The target is organomercurial lyase from Pseudomonadota.

Target sequence: MDKTIYSKKIAESLSSGNHPEEFATLFVTLLRQLVLGRPVSLVALDAALGWPAQKVATVLEQAPGTEYDEQGNILGLALTLRETPHVFEVEGRRLYTWCALDTLMFPVLIGKTARVASRCA

Starting binder sequence: MNKDDLSPRDLAMIKTAAEAIDRGESAREIFRRLGKFNPPPPSAPSLQILEDSGQIDAFEERLKRVLQ

This is the structural model for those sequences.
């Protein structure tokens, strides 16, 4: 998938008038669970948000570049367990982000100290 | 984070965000500016959350530390 087209679609979903508060709430909740260093189940997210079954999956259809493992658990959405050049180390766990700006924003957003680095190859 | 290690695009995004915050632009305006990058940063909706919680200044401090 062309990374440029994918990121554009995600940014539009997160900023457009179609349920932006709902997607933002999902996003922050997902970040807080990903920093625990394990793939995040859709069921656990629905429960954490107080949402009916399958709602997280439905909302994430608007985010087609969400990264999943073979069991359908989330590996990443902007913050990811999958290695990238953008390191986000938090509470002794090494995570990554899709872009450098994310590494600067996420510690504030989730209220945690993180060691961050970003390298252009 | 070392400024000299950043790609030109990443540095431009950081600079764009910091300058827009200095101008007093809203989260929505900052997001619109960041949306012009290709690809745009996927975390841009988080700007509204930071604004609503009074944390834009903390975010700007991080941006400015990189730009020093």

Every structure and binding outcome described here is a computational prediction, not a measurement.

Problem. What would you expect the binder substitutions I14A+L47F+A58K to do to predicted binding strength, if anything?

Solution. Probably weaken it greatly, so the starting design remains the current lead. Shrinking binder I14 gives up its contact with target L104, although F47 reaches target L101 as well as M105, and K58 still meets target V108. Hydrogen bonds from binder D5 and Q55 to the target backbone also disappear. No single substitution can be blamed.

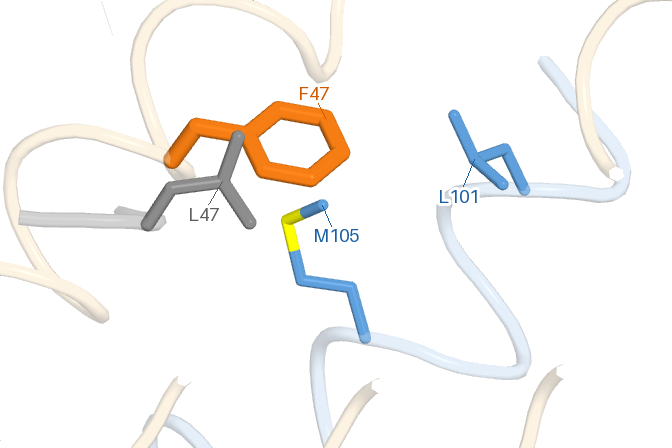
L47F beside target L101 and M105, with the old side chain gray, the new one orange and target residues blue. These views use one predicted model apiece and draw its polar contacts as dashes; the text follows the consensus of the predictions, so the two can differ.

Problem. If I introduce L6I+S43E+R62M, does predicted binding go down?

Solution. Yes, it drops sharply, and the variant cannot be placed reliably on the target. In the current lead, which is kept, S43 hydrogen-bonds to target D102 and R62 rests against target P107. A glutamate near that aspartate could be repelled, though this is only an inference.

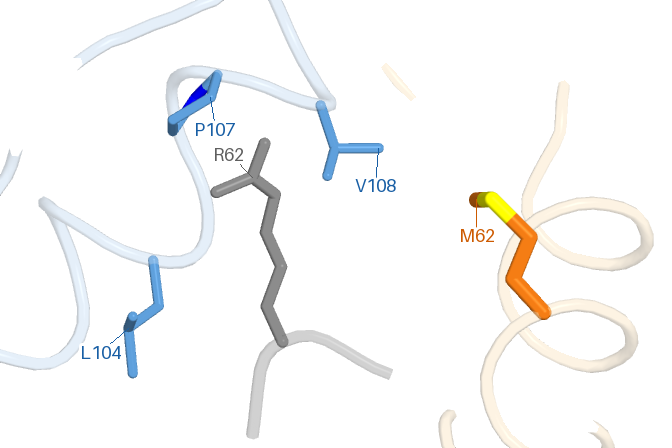
R62M, overlaid on the earlier design's pose, with target L104, P107 and V108.

Problem. Which direction does the modelled affinity move with D10A?

Solution. Steeply downward, so D10 stays. This aspartate in the binder's first helix sits against target A100, whereas alanine only grazes target A100 and S118. Nearby, binder D5 loses its contact with target R119 and its backbone hydrogen bond to target C120, suggesting that D10 helps position the binder's N-terminal loop.

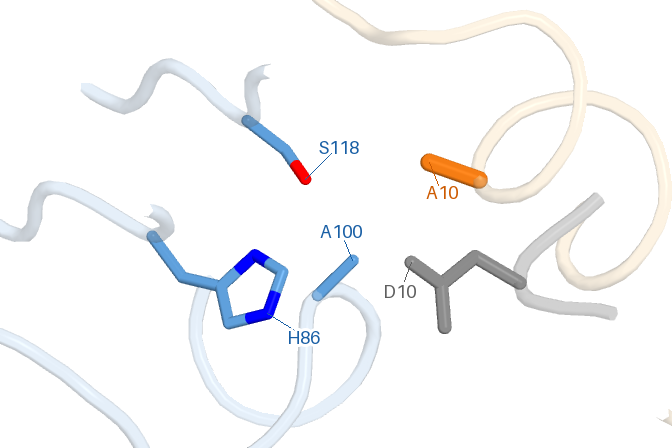
D10A with target H86, A100 and S118.

Problem. How would you expect L6Q+P39I+S43R to affect computed binding?

Solution. It probably weakens severely, and the variant, with no dependable binding pose, is set aside. In the current lead, P39 touches target S7, and S43 lies against target M105 while bonding to D102. Arginine may be too long for the serine's place, but its effect is not isolated.

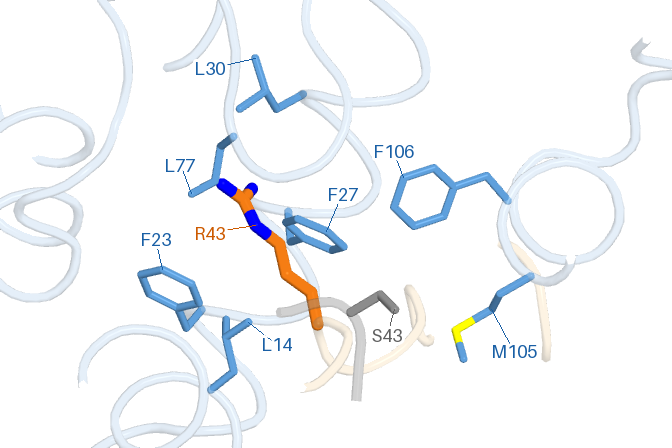
S43R, overlaid on the earlier design's pose, with target residues including L14, F27, M105 and F106.

Problem. Suppose I introduce P42V+P45G+L47F: does predicted binding fall?

Solution. No, it holds about steady, and the current lead is retained. Binder V42 keeps the proline's contact with target W98 and adds target S7, I10 and A78, while G45 only brushes target L14, against which P45 packs. Gain and loss may cancel. Binder F47 stays on target M105, so phenylalanine is tolerable there in this combination.

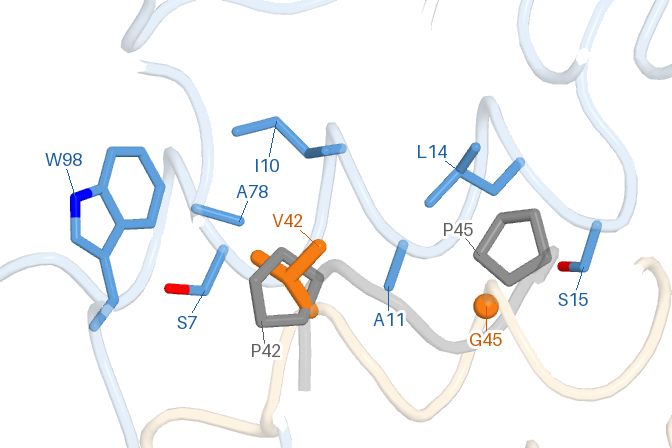
P42V+P45G with target S7, I10, A11, L14, S15, A78 and W98.

Problem. Which way does the computed affinity go with I14K+P41S+L47M?

Solution. Far downward, with no credible placement of the binder, so nothing is carried forward. Binder I14 and L47 normally meet target L104 and M105, while P41 makes only glancing contacts. Putting a charged lysine against the target's leucine is a plausible cost, though the other substitutions may contribute.

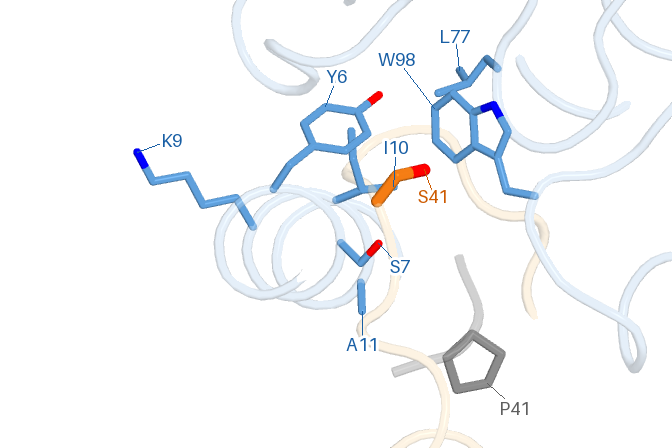
P41S, overlaid on the earlier design's pose, with target residues including S7, I10, A11 and W98.

Problem. What, if anything, should L47W do to predicted binding strength?

Solution. Probably weaken it, so L47 stays. Tryptophan adds target L101 to the existing contact with M105, but the binder shifts. Some contacts form, while binder D5 loses its backbone bond to target C120 and binder F31 leaves target A11. The large ring seems to fit only at a cost elsewhere.

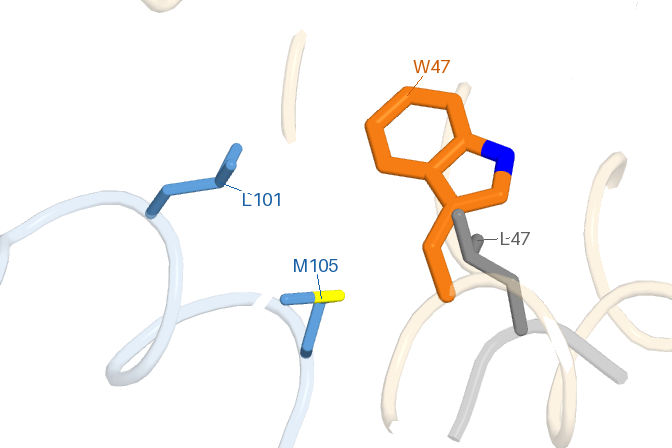
L47W with target L101 and M105.

Problem. If I make L6K+L34E+P41L, does modelled binding go down?

Solution. Yes, by a wide margin, and the variant is dropped. Binder L34 ordinarily lies against target L101, a nonpolar partner poorly suited to glutamate, whereas binder L6 and P41 only skim the target. With no trustworthy pose for the variant, the cause remains uncertain.

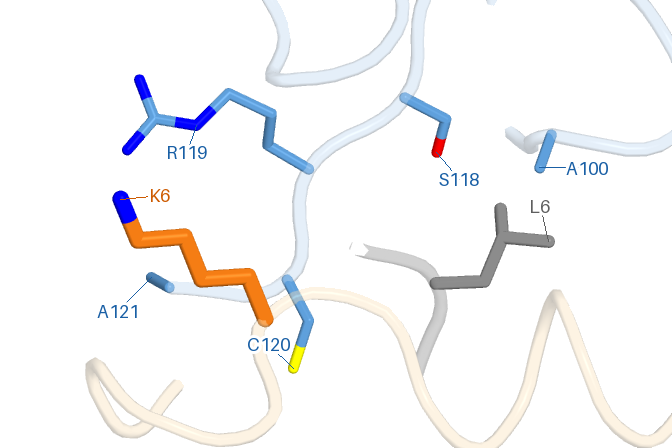
L6K, overlaid on the earlier design's pose, with target A100, S118, R119, C120 and A121.

Problem. In which direction does D5E+L6N+P40L move the predicted affinity?

Solution. Downward, leaving the current lead in place. The backbone hydrogen bond at binder position 5 moves from target C120 to S118, and binder M1 loses target L104, V116 and A117, as though the N-terminal loop has slipped. Binder N6 remains marginal, and L40 meets target W98 in place of S7, K8 and A11.

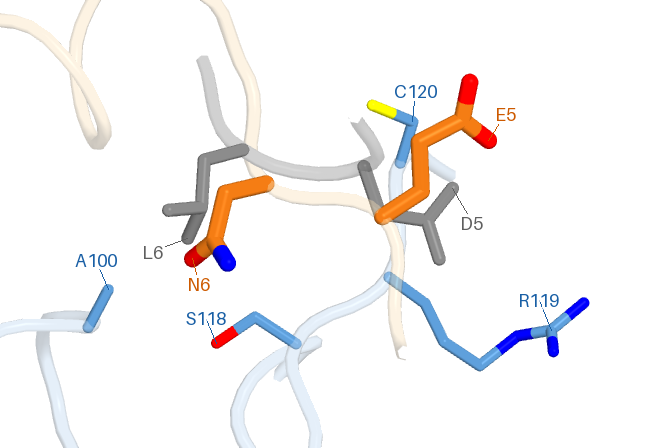
D5E+L6N with target A100, S118, R119 and C120.

Problem. What would you expect I14K+F59T+L63A to do to computed binding?

Solution. Probably weaken it drastically; no convincing complex emerges, and the variant is discarded. All three original binder residues touch target L104, and F59 also covers target L101 and M105. A charge and two smaller side chains presumably strip this hydrophobic patch of its cover.

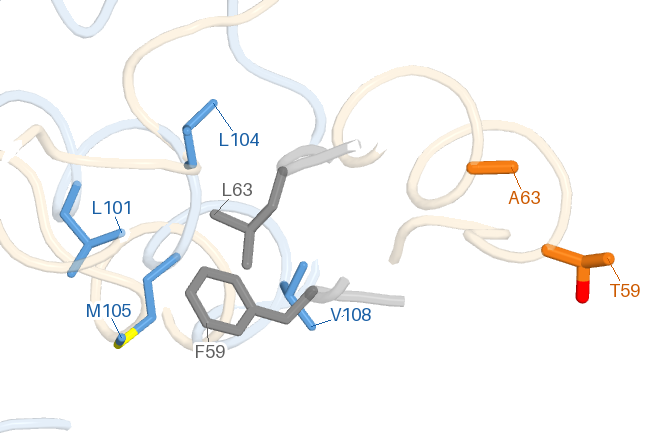
F59T+L63A, overlaid on the earlier design's pose, with target L101, L104, M105 and V108.

Problem. So if I introduce A58T, does predicted binding decline?

Solution. Yes, it plunges, and threonine is not adopted. Binder A58, in the fourth helix, sits against target V108, but the variant has no reliable pose. Threonine branches close to the backbone and may disturb the helix, although the contacts do not explain so large an effect.

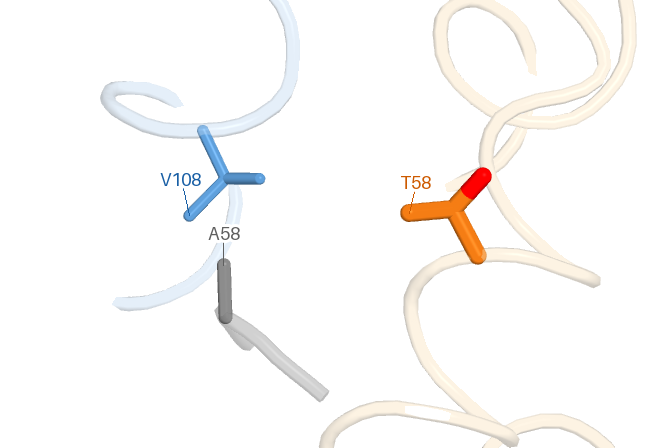
A58T, overlaid on the earlier design's pose, with target V108.

Problem. Which direction does the modelled affinity take with P45V?

Solution. Upward, and this variant becomes the current lead. Proline in the binder's third helix meets target L14, while valine also reaches target F23, A24 and F27. Its branched, nonpolar side chain appears to fill this partly aromatic patch better, consistent with the faint contacts glycine makes there. Binder M13 also gains target L101, and binder R62 gains target L104.

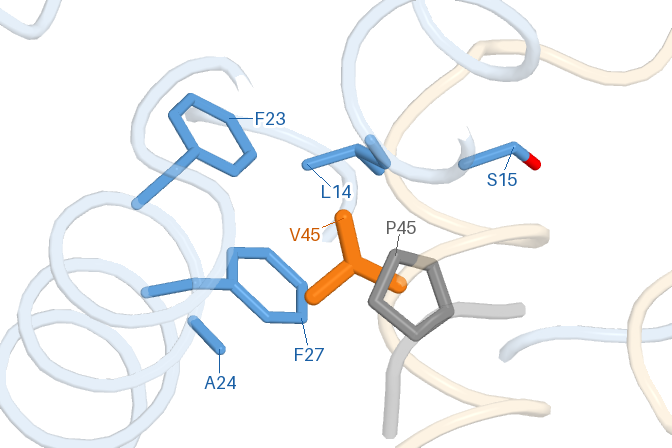
P45V with target L14, S15, F23, A24 and F27.

Problem. What effect on predicted binding would you expect from D10L+A17Y+P42Y?

Solution. Probably a large loss, so the current lead stands. Binder Y42 reaches target L14, F23 and A63 and hydrogen-bonds to the backbone of target P64. Binder L10 adds target L104, while Y17 finds no lasting partner. However, binder M1 loses target A117 and S118, and binder D5 loses its bond to target C120. As with D10A, replacing the aspartate coincides with a loosened N-terminal loop.

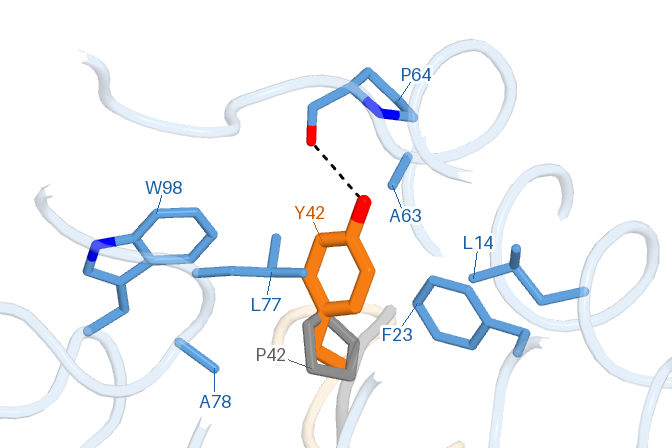
P42Y with target L14, F23, A63, P64, L77, A78 and W98.

Problem. If I introduce G35A, does computed binding drop?

Solution. No, it stays about level, and G35 is kept. Neither glycine nor alanine at this position in the binder's second helix touches the target consistently, which may explain why the added methyl group matters little.

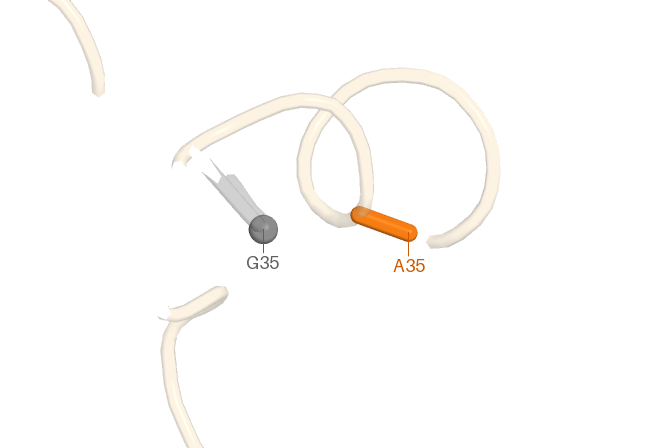
G35A, with no target residue near enough to be drawn.

Problem. Which way does F31I+L47P+Q55R move the predicted affinity?

Solution. Sharply downward; the variant cannot be positioned with any certainty and is not kept. In the current lead, F31 meets target A11, L47 rests on target M105, and Q55 hydrogen-bonds to the backbone of target V108. Proline may break the binder's third helix, though its effect is not isolated.

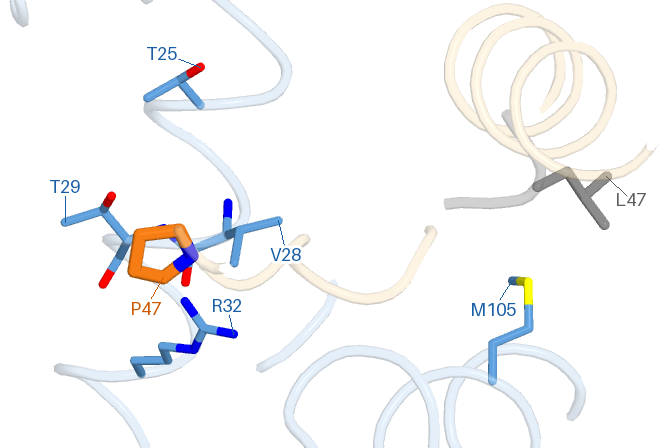
L47P, overlaid on the earlier design's pose, with target T25, V28, T29, R32 and M105.

Problem. What would you expect P39Q to do to computed binding strength, if anything?

Solution. Probably nothing, so the current lead is unchanged. Its loop residue P39 has no persistent target contact. Glutamine reaches target C99, and binder M13 gains target A100, but binder F31 loses target A11. The exchange brings no evident benefit.

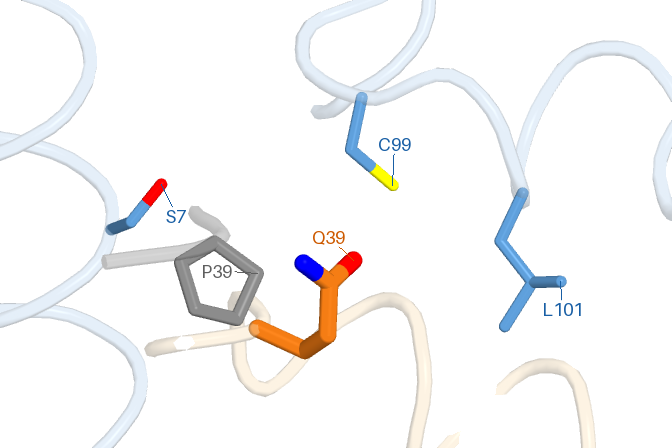
P39Q with target S7, C99 and L101.

Problem. Suppose I add I14F+S43V+A58E: does modelled binding go down?

Solution. No, it goes up, and all three substitutions join P45V in the current lead. Binder F14 spans target A100, L101 and L104, where isoleucine meets only L104. Binder V43 trades the hydrogen bond to target D102 for contact with target C99. Binder E58 stays against target V108, although binder Q55 loses its hydrogen bond to that residue's backbone. Broader nonpolar packing may outweigh the lost bonds, but the credit cannot be assigned to one substitution.

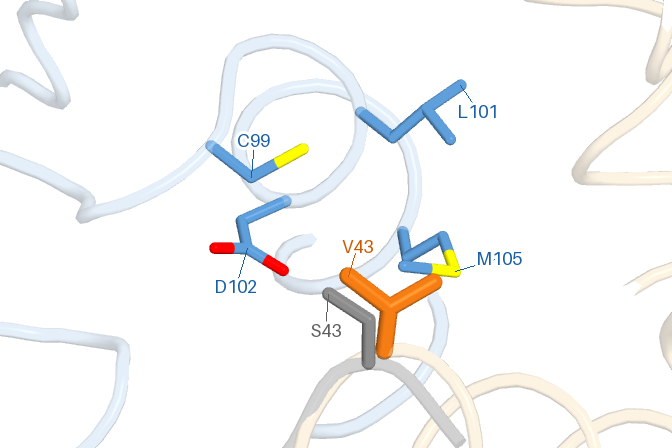
S43V with target C99, L101, D102 and M105.

Problem. In which direction does the predicted affinity move with L47K+F59Y+R62V?

Solution. A long way down, and the variant is left behind without a dependable pose. In the current lead, L47 and F59 share target M105, while R62 lies along target L104 and V108. A new charge, an added hydroxyl and a shortened side chain could each suit this nonpolar surface poorly.

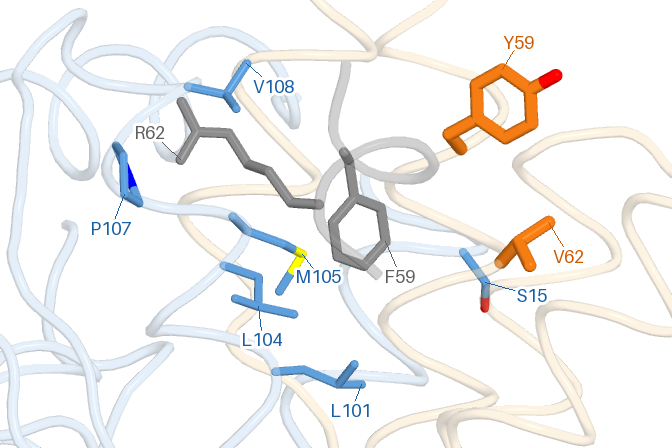
F59Y+R62V, overlaid on the earlier design's pose, with target residues including L101, L104, M105 and V108.

Problem. How would you expect L34M to affect computed binding, if at all?

Solution. Probably very little, and L34 is retained. Methionine rests against target L101, which leucine now only grazes, but binder F31 and P41 both lose target A11. One nonpolar side chain seems to serve about as well as the other.

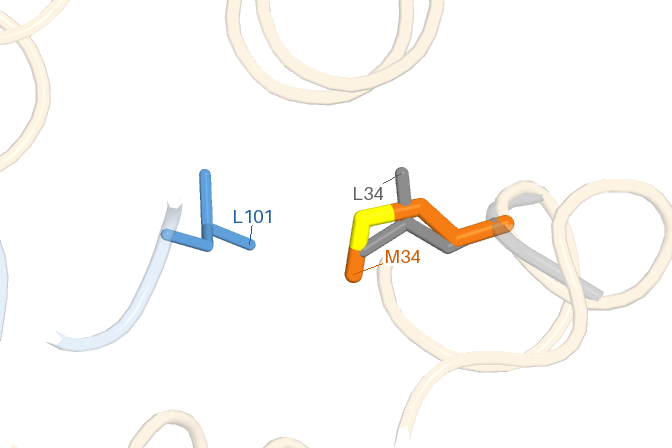
L34M with target L101.

The best design overall carries I14F+S43V+P45V+A58E. It is predicted to bind far better than the starting design, and its interface is modelled with confidence.

Final binder sequence: MNKDDLSPRDLAMFKTAAEAIDRGESAREIFRRLGKFNPPPPVAVSLQILEDSGQIDEFEERLKRVLQ

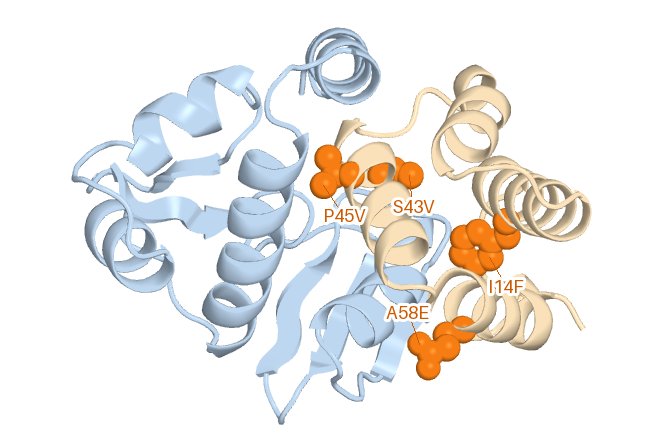
The whole final complex, with the target pale blue, the binder pale orange and the side chains that differ from the start as orange spheres.

The predictions favor a binder that covers the target's helical patch of L101, L104, M105, V108 and L109 with mostly nonpolar side chains. Binder F14 and F59 supply aromatic rings, supported by L47, L50, L63 and V66. The predictions also favor a branched nonpolar residue at binder position 45, facing target L14, F23 and F27; valine there is the only substitution seen to improve predicted binding by itself. Small, uncharged serine or valine suits binder position 43, and alanine or glutamate is accommodated at 58. Binder D10 appears worth keeping, along with the backbone hydrogen bond from binder D5 to target C120.

The predictions argue against alanine at binder position 10, tryptophan at 47 and threonine at 58. Less certainly, because the substitutions come in groups, they disfavor charges at binder positions 14, 34, 43 and 47, proline at 47, replacements for F59, and bulky additions that gain local contacts while the N-terminal loop loses its hold.